Sequence changes in an antibody Fv against a CULT domain-containing protein

The target was a CULT domain-containing protein from Maridesulfovibrio, and the binder was an antibody Fv with a heavy and a light chain, each numbered sequentially from its first residue.

Target sequence: MNNLSHPTAMSLLKTARDTNSSVRNGLQDDSELNTSKYEQFIICKECEHKLTKPTFAIQVNDSHEHSFFNPHGYVFQLRCFSNASGCLTEGPPSSEFTWFSGYSWQITFCGKCFSHLGWKFTSDSNSFFGLIKDKIKNSAK

Starting Fv, heavy chain then light chain: VH: EVKLLESGGGLVKPGGSLKLSCTASGINLEKNLMSWVRQIPEKRLEWVASIEGEDFRNYPDSVAGRFTISRDNVRNILYLQMSSLRSEDTALYYCARLGSTDYWGQGTLVTVSS VL: DIVMTQAAFSNPVTLGTSASISCRSTKSHPPHMGVALLYWYLQKPGQSPQLLIYQLRFRASGVPNRFSSSGSGTDFTLRISRVEAEDVGVYYCAQQDGTRRTFGGGTKLEIK

A model of the two together, with the target as the first chain:
């Protein structure tokens, strides 16, 4: 399945920041409502809580997926999303050891079971969620 | 100002049951991850139960099947129902909201002894 | 299962000097981006625990900047510069895993 050739995560995030667009996004009232019974979610692997939707998937630095090493042998494989309403973000933004230049991070949990799912990344102009691939899955529907 | 006040502690024989209460003001228990944490006198703290939202509850193996956390959303009271109590359950039991901002009650003492 | 280990007593310190309190975890974590989910608490005599540090490096509201925390892998340290008499108490580390908290055994801060 072809991801939409969208220009960048910043373009998608800027559109999502428009307060009028958030109202329009909440008013999907014709054929999109008819497809809601087929709607896929990205859910928490531990507790199946709905975190985000595939339609919020974005590319950051020309990729949807990113791999980051740490000195203890873990590889964090992240998927990037413009929105993750099912997640809980805690703490102040920090740029210490950030993986995305120009972005600060905030640790992000599943809003139900508090599993650590990744981070919210915020810059001067936009934000996105990097969710750990091994801790999320597509819903069965 | 957030206040958490535990009650219901006391002396109970092994195998007995006890229900602890935590009355909360200044915080909505339904909208927060709430926990019970116990402290064996002069020893470490041990998490024993958490509740989040409508149906999410979690326990360590040491108390699973014996302890039940619950909440009355109308009265804003957190509960810990304890059954099949053992001497090692003797502790000061705290009601707590844990996270980047924490709140703790003063604790209620449970003594399990013959 | 995570086990957090602390010495029961710190090395005694003189008021106004620095103290360090160590915590060891059986589970290794990088220091990056809050992943360790490490917490420090102070319990003063007769009081409930109070949060000092969350997510390894963030000070809780009202905690002075003379408290700091660092660490990586299995080893974590709370550092207290310019120790004051009011800092007396037992210091606990803890790690979060979901809704769980696993606490260390506590380290009593001693002043000469």
């Amino acid at each position: 399945m072809n991801n939409l050739s969208h220009p960048t995560a910043m373009s998608l995030l800027k559109t999502a920041r428009d307060t009028n667009s958030s109202v329009r996004n909440g008013l999907q009232d014709d054929s999109e409502l008819n497809t809601s019974k087929y709607e896929q979610f990205i859910i928490c692997k531990e507790c199946e809580h709905k975190l985000t939707k595939p339609t919020f998937a974005i590319q950051v630095n020309d990729s949807h997926e990113h791999s980051f090493f740490n000195p203890h042998g873990y590889v964090f494989q992240l998927r990037c999303f413009s929105n993750a309403s099912g997640c809980l973000t805690e703490g102040p933004p920090s740029s210490e050891f950030t993986w995305f230049s120009g972005y600060s991070w905030q640790i992000t949990f599943c809003g139900k079971c508090f599993s650590h799912l990744g981070w919210k990344f915020t810059s001067d102009s936009n934000s996105f969620f990097g969710l750990i691939k091994d801790k999320i899955k597509n819903s069965a529907k | 100002e957030v206040k958490l006040l535990e009650s219901g502690g006391g002396l109970v024989k092994p195998g007995g049951s006890l229900k602890l209460s935590c009355t909360a003001s200044g915080i909505n228990l339904e909208k927060n991850l709430m926990s019970w944490v116990r402290q064996i006198p002069e020893k470490r703290l041990e998490w024993v139960a958490s509740i989040e939202g409508e149906d999410f509850r979690n326990y360590p193996d040491s108390v699973a099947g014996r302890f039940t956390i619950s909440r009355d959303n109308v009265r804003n009271i957190l509960y810990l129902q304890m059954s099949s109590l053992r001497s090692e359950d003797t502790a000061l039991y705290y009601c707590a909201r844990l996270g980047s901002t924490d709140y703790w009650g003063q604790g209620t003492l449970v003594t399990v002894s013959s | 299962d995570i086990v957090m280990t602390q010495a029961a007593f710190s090395n005694p310190v003189t008021l106004g000097t620095s103290a360090s309190i160590s915590c060891r975890s059986t589970k290794s974590h990088p220091p990056h981006m809050g992943v360790a989910l490490l917490y420090w608490y102070l319990q003063k005599p007769g009081q409930s625990p109070q949060l000092l540090i969350y997510q390894l490096r963030f000070r809780a509201s009202g905690v002075p900047n003379r408290f700091s925390s660092s660490g990586s892998g299995t080893d974590f340290t709370l550092r207290i510069s310019r120790v004051e008499a009011e800092d007396v108490g037992v210091y606990y580390c803890a790690q979060q895993d979901g809704t769980r908290r696993t606490f260390g055994g506590g380290t009593k801060l001693e002043i000469k």

Structures and outcomes alike were computed, not measured: each effect was inferred by comparing how a structure prediction model scored the interfaces.

The starting Fv served as the baseline for a mutant carrying heavy Phe56Tyr/Ser100Asp. Phe56, in CDR-H2, lay against target Lys112 and Cys113, while Ser100, in CDR-H3, made only slight contact with target Glu90. The mutant was superior by the score, and both substitutions were carried forward. Tyr56 kept the contacts of Phe56. Asp100 sat close to the like-charged Glu90, yet its side chain hydrogen-bonded to the backbone of target Gly91. That new bond may have outweighed the repulsion, though the two substitutions were not separated.

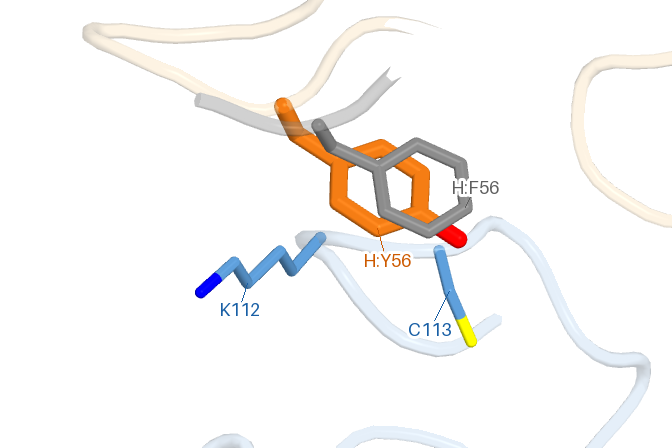
Heavy Phe56Tyr beside target Lys112 and Cys113, with the old side chain in gray, the new one in orange and the target residues in blue. Throughout, dashed lines are the polar contacts of just the one model drawn; a bond that most other predictions lack is treated as absent in the text.

The next mutant combined light Pro31Phe/Gly98Asp. Pro31, in CDR-L1, packed against target His72; Gly98, in CDR-L3, grazed Cys113, Phe114 and Ser115. Computed binding went down sharply, and the baseline was kept. The model placed the antibody in a different pose, in which neither Phe31 nor Asp98 held a steady contact with the target. The added bulk and charge may have been poorly accommodated, but the contacts cannot apportion the loss.

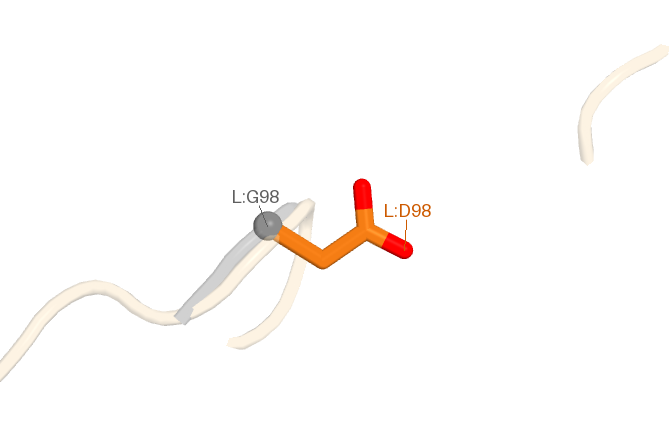
Light Gly98Asp, with the old binder laid onto the new pose; no target residue is close enough to be drawn.

Light Ser28Asn/Gly34Lys altered two positions in CDR-L1. Ser28 hydrogen-bonded to target Tyr74, and Gly34 lay at the edge of Trp105 and Ile107. This mutant was predicted to bind far worse than the baseline, which stayed unchanged. The model gave no reliable placement for it, so its new contacts cannot be read. A plausible reason is that a long, charged lysine suited the hydrophobic surface of Trp105 and Ile107 poorly; any share due to Asn28 remains unknown.

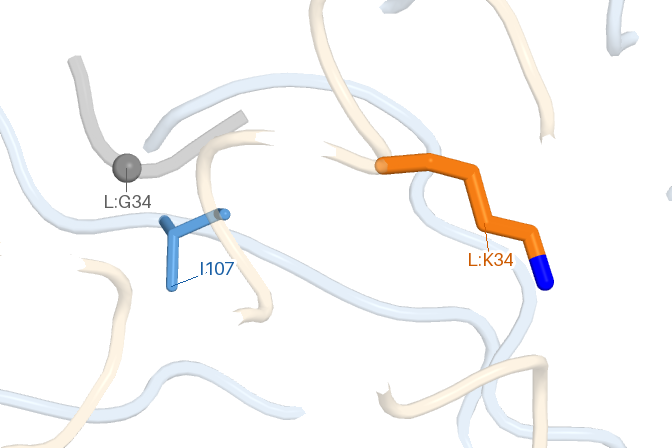
Light Gly34Lys near target Ile107, with the mutant laid onto the earlier design's pose.

In CDR-L3, light Gln96Trp/Gly98Ile replaced a residue that packed against target Phe109 and a glycine that only skimmed Cys113, Phe114 and Ser115. By the score the mutant was far inferior, and neither substitution was retained. Again the predicted placement was too uncertain to interpret. Two bulky side chains in one loop may have crowded this surface, but the mutant does not show which one mattered more.

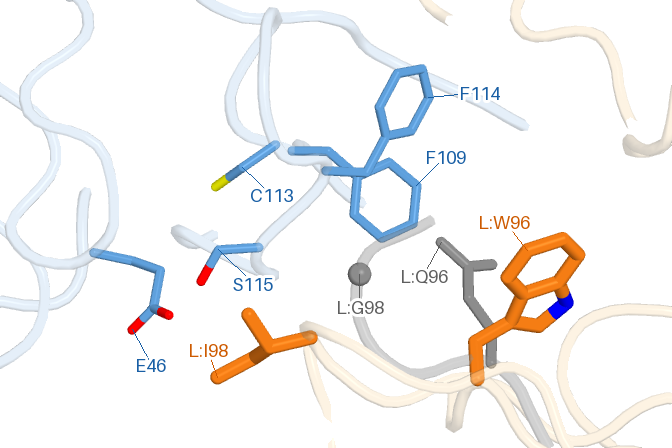
Light Gln96Trp and Gly98Ile near target Phe109, Cys113, Phe114 and Ser115, with the mutant laid onto the earlier design's pose.

Heavy Glu52Asp was then paired with light Tyr54Phe. Glu52, in CDR-H2, packed on target Phe114; Tyr54, a framework residue, packed on Gly91 and Pro92. The mutant was predicted to bind far worse, leaving the baseline as it was. Phe54 preserved both contacts, whereas Asp52 lost Phe114 and only brushed Gly111 and Lys112. The shorter acidic side chain probably reached too little of the surface, although loss of the tyrosine hydroxyl cannot be excluded as a contributor.

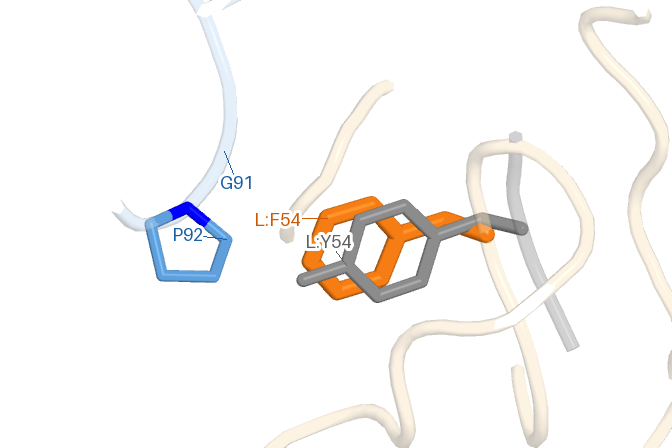
Light Tyr54Phe beside target Gly91 and Pro92.

Tyr54 was changed again in light Tyr54Asn/Thr99Ser. Besides the tyrosine's packing on target Gly91 and Pro92, this put at stake the contact of Thr99, in CDR-L3, with Phe114. Computed binding went down by a large margin, so the baseline stood. Asn54 and Ser99 were both left with only marginal contact. Light His32 gained packing on His116 and Trp119, and Val35 on Trp105, but Pro30 lost Phe76 and Met33 lost its backbone hydrogen bond to Trp119. Asparagine, small and polar, likely covered Pro92 less well than an aromatic ring.

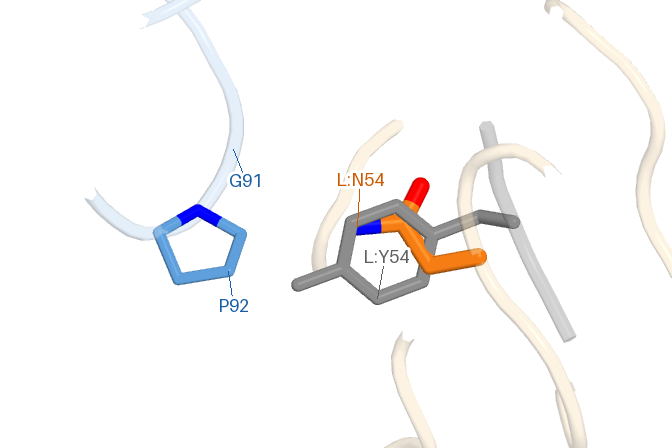
Light Tyr54Asn beside target Gly91 and Pro92.

Heavy Glu52Met/light Val35Ala changed one residue packed on target Phe114 and another, in CDR-L1, packed on Phe76 and Trp119. The mutant was predicted to bind better, and it became the new baseline with both substitutions. Met52 still packed on Phe114, while Ala35 now packed on Trp105. Light His32 gained Phe76 and Trp119 but gave up Asn70; heavy Asp100 gained packing on Gly91. Light Pro30 lost Phe76, and Met33 again lost its backbone bond to Trp119. An uncharged, flexible methionine may suit the aromatic Phe114 better than glutamate, but the contribution of Ala35 was not isolated.

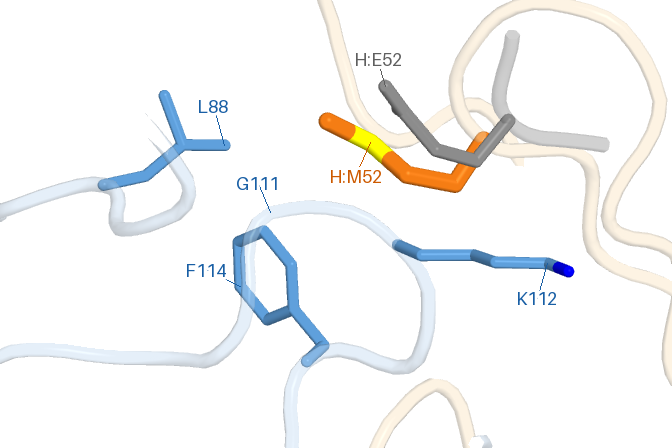
Heavy Glu52Met near target Leu88, Gly111, Lys112 and Phe114.

Heavy Tyr56Asp was joined to light Gly98Val. In the baseline, Tyr56 packed on target Lys112 and Cys113, and Gly98 touched the Cys113 to Ser115 stretch lightly. The double mutant proved far inferior by the score and was not carried forward. Asp56 made only weak contact with Lys112 and Cys113, Val98 stayed peripheral, and heavy Asp100 lost its hydrogen bond to the Gly91 backbone. Charge opposite to Lys112 apparently did not compensate for the lost aromatic surface.

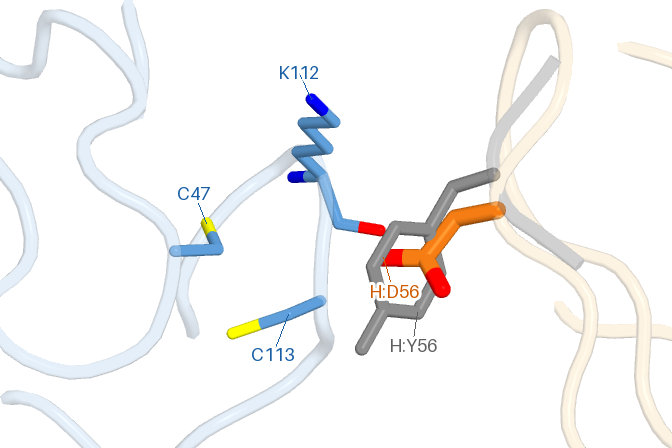
Heavy Tyr56Asp near target Cys47, Lys112 and Cys113.

Heavy Gly99Lys/light Arg57Ile altered charge at two sites. Gly99, in CDR-H3, came only marginally near target Glu90; Arg57, in CDR-L2, packed on Glu96 and formed a salt bridge with it. Computed binding was essentially unchanged, and the baseline was kept. Lys99 packed on Glu90, while Ile57 lost the salt bridge and kept only a trace of contact with Glu96. A favorable charge pairing at Glu90 may have offset the loss at Glu96, but the individual effects remain unknown.

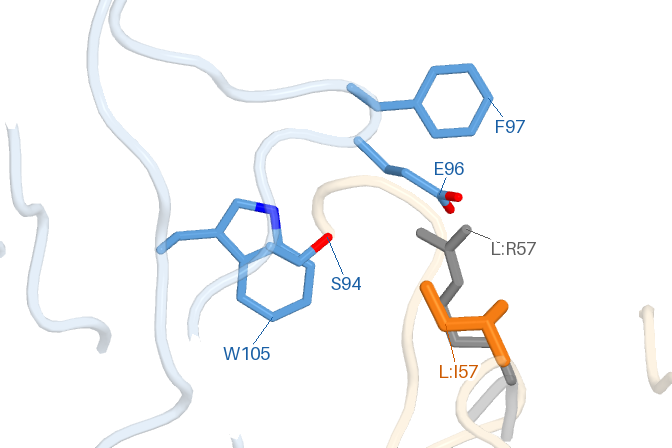
Light Arg57Ile near target Ser94, Glu96, Phe97 and Trp105.

Light Gln96Arg/Gly98Val returned to CDR-L3, where Gln96 now packed on target Phe109 and Phe114 and Gly98 remained peripheral. The mutant was predicted to bind far worse and was set aside. Yet Arg96 kept both aromatic contacts, formed a salt bridge with Glu90 and hydrogen-bonded through its side chain to the Phe114 backbone, while Val98 packed on Cys113. Elsewhere, heavy Asp100 lost its bond to Gly91, light His32 its packing on Trp119, and Arg57 its packing on Glu96. The local gains do not explain the size of the drop.

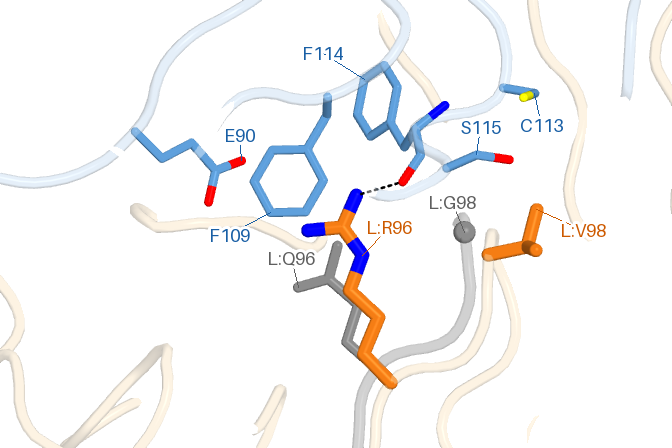
Light Gln96Arg and Gly98Val near target Glu90, Phe109, Cys113, Phe114 and Ser115.

Heavy Tyr56Phe/light Ala35Tyr restored the original residue at heavy 56, where tyrosine packed on target Lys112 and Cys113, and enlarged light Ala35, which packed on Trp105. Measured against the baseline, the mutant was inferior by the score, and neither substitution was kept. Phe56 preserved both contacts; Tyr35 retained Trp105 and added a hydrogen bond to Glu96. Light Phe58 gained Pro92, while Leu37 lost His116. The contacts alone do not account for the decline.

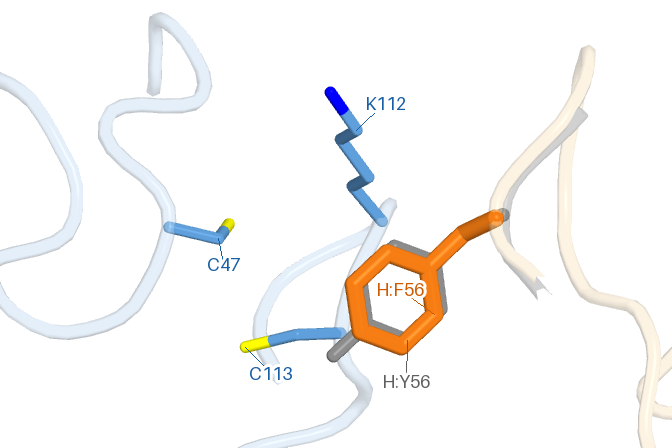
Heavy Tyr56Phe near target Cys47, Lys112 and Cys113.

With heavy Asp100Ser/light Met33Pro, the changes reached two well-connected residues. Asp100 packed on target Glu90 and Gly91 and hydrogen-bonded to the Gly91 backbone; Met33, in CDR-L1, packed on Phe97, Thr98, Trp99, Trp105, Trp119 and Phe121. Computed binding went down greatly, and the baseline was retained. Ser100 kept the bond to Gly91 and gained a backbone hydrogen bond to Glu90, but Pro33 barely met Trp105 and Trp119. Heavy Met52 gained Leu88, while light His32, Leu37 and Arg57 lost packing on Trp119, His116 and Glu96, respectively. Loss of the methionine's broad nonpolar contact is the likelier reason, though the pair was not separated.

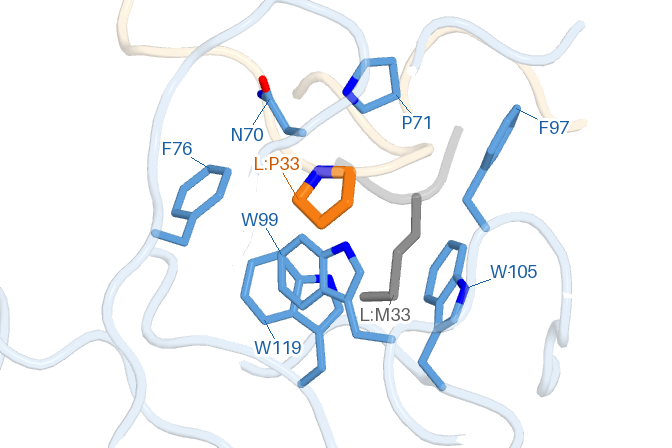
Light Met33Pro near target Phe76, Phe97, Trp99, Trp105 and Trp119.

Light Pro30Tyr/Gly98Thr replaced a CDR-L1 proline packed on target Tyr74 and, once more, the peripheral glycine of CDR-L3. The result was about level with the baseline, which did not change. Tyr30 packed on both His72 and Tyr74, Thr98 packed on Ser115, and neighboring Thr99 gained Cys113. Against this, heavy Asp100 lost its hydrogen bond to Gly91 and light Arg57 its packing on Glu96. Gains and losses may have roughly cancelled.

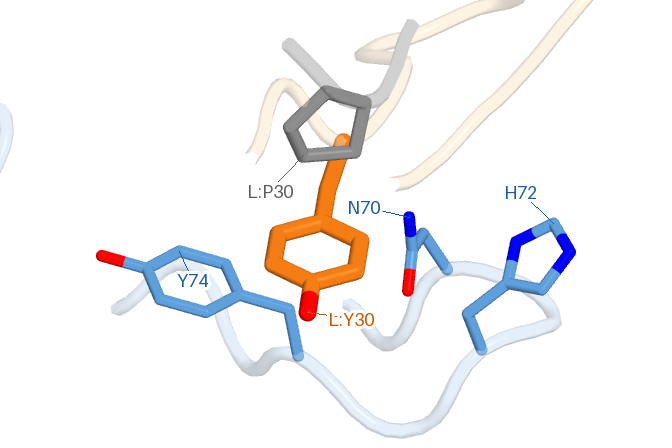
Light Pro30Tyr near target Asn70, His72 and Tyr74.

Heavy Leu98Gln was tested with light Pro31Tyr. Leu98, in CDR-H3, only just touched target Glu90, and Pro31 packed on His72. The mutant was predicted to bind worse, so the baseline remained in place. Gln98 had no steady target contact; Tyr31 kept His72 and gained a backbone hydrogen bond to Asn70. Light Pro30, Phe58 and Thr99 gained packing on Phe76, Pro92 and Cys113, while heavy Asp100 lost packing on Gly91. These mostly favorable contacts leave the decline unexplained.

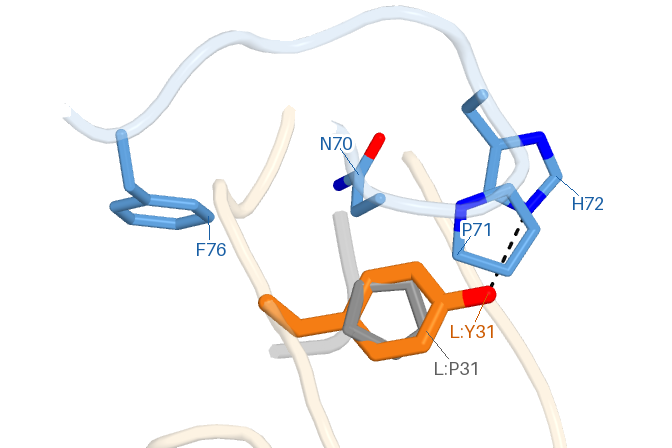
Light Pro31Tyr near target Asn70, Pro71, His72 and Phe76.

Heavy Tyr56Arg/Arg97Ser affected tyrosine's packing on target Lys112 and Cys113 and a slight contact between Arg97, in CDR-H3, and Glu90. By the score this mutant was far inferior, and the baseline was kept. Arg56 packed on Lys112 but no longer on Cys113, and Ser97 had no steady contact. Heavy Met52 gained Leu88. Placing arginine against the like-charged Lys112 was probably unfavorable, although removal of Arg97 may also have contributed.

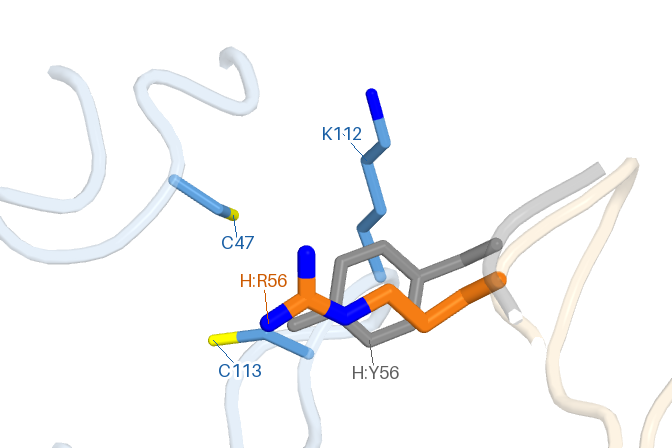
Heavy Tyr56Arg near target Cys47, Lys112 and Cys113.

Light Pro31Val/Thr99Val introduced valine at two positions: Pro31 packed on target His72, and Thr99 lightly touched Cys113 and Phe114. The mutant was superior by the score, and both substitutions entered the baseline. Val31 lost steady contact with His72, but Val99 packed on Phe114. Light Tyr54, Arg57 and Phe58 gained packing on Gly91, Trp105 and Pro92, while Pro30 lost Tyr74. The nonpolar valine at 99 plausibly suited Phe114 better than threonine, but the effect of Val31 was not isolated.

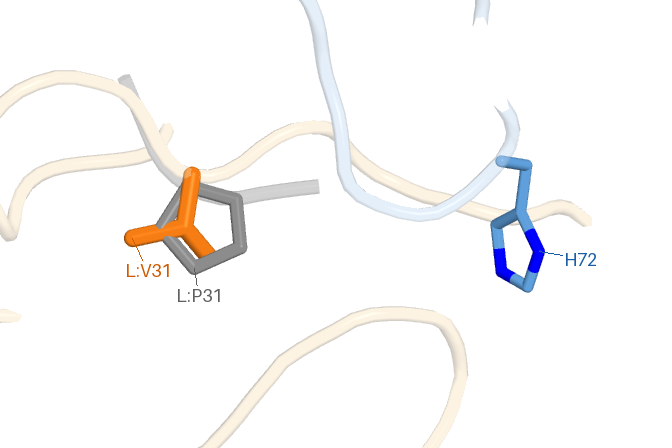
Light Pro31Val near target His72.

This last mutant was the best design overall, predicted to bind far better than the starting Fv. It carried heavy Glu52Met, Phe56Tyr and Ser100Asp with light Pro31Val, Val35Ala and Thr99Val.

Final Fv, heavy chain then light chain: VH: EVKLLESGGGLVKPGGSLKLSCTASGINLEKNLMSWVRQIPEKRLEWVASIMGEDYRNYPDSVAGRFTISRDNVRNILYLQMSSLRSEDTALYYCARLGDTDYWGQGTLVTVSS VL: DIVMTQAAFSNPVTLGTSASISCRSTKSHPVHMGAALLYWYLQKPGQSPQLLIYQLRFRASGVPNRFSSSGSGTDFTLRISRVEAEDVGVYYCAQQDGVRRTFGGGTKLEIK

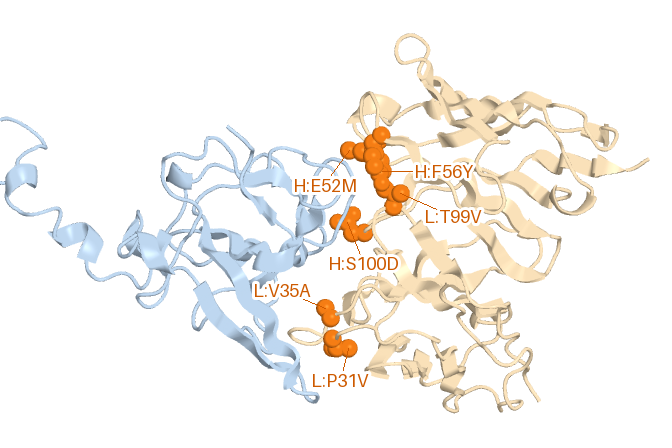
The whole final complex, with the target in pale blue, the binder in pale orange and the side chains that differ from the start as orange spheres.

For this target, the predictions favor a largely nonpolar and aromatic interface with a few well-placed polar contacts. Light Met33 sits among Phe97, Trp99, Trp105, Trp119 and Phe121 and appears to need a flexible nonpolar side chain; proline there coincided with a large loss. Heavy 52 should reach Phe114, as methionine does and aspartate did not. Light 99 favors a small nonpolar residue against the same phenylalanine. Heavy 56 calls for an aromatic ring over Lys112 and Cys113, with tyrosine preferred in the combinations tried and aspartate or arginine best avoided. Light Tyr54 is best kept for Gly91 and Pro92, since both mutants that changed it fell far behind.

Polar chemistry is favored where it has a partner. Heavy Asp100 can bond to the Gly91 backbone despite nearby Glu90, and light Arg57 pairs with Glu96, although its replacement was tolerated alongside heavy Gly99Lys. Light Gln96 is best retained, as tryptophan and arginine both appeared in much weaker mutants. Light Gly98 is also the safer choice: aspartate, isoleucine and valine accompanied large losses, while threonine was tolerated. Light 35 favored alanine over tyrosine, and light 31 valine over phenylalanine or tyrosine. Lysine at light 34 is best avoided. Because every mutant carried two substitutions, these preferences remain provisional.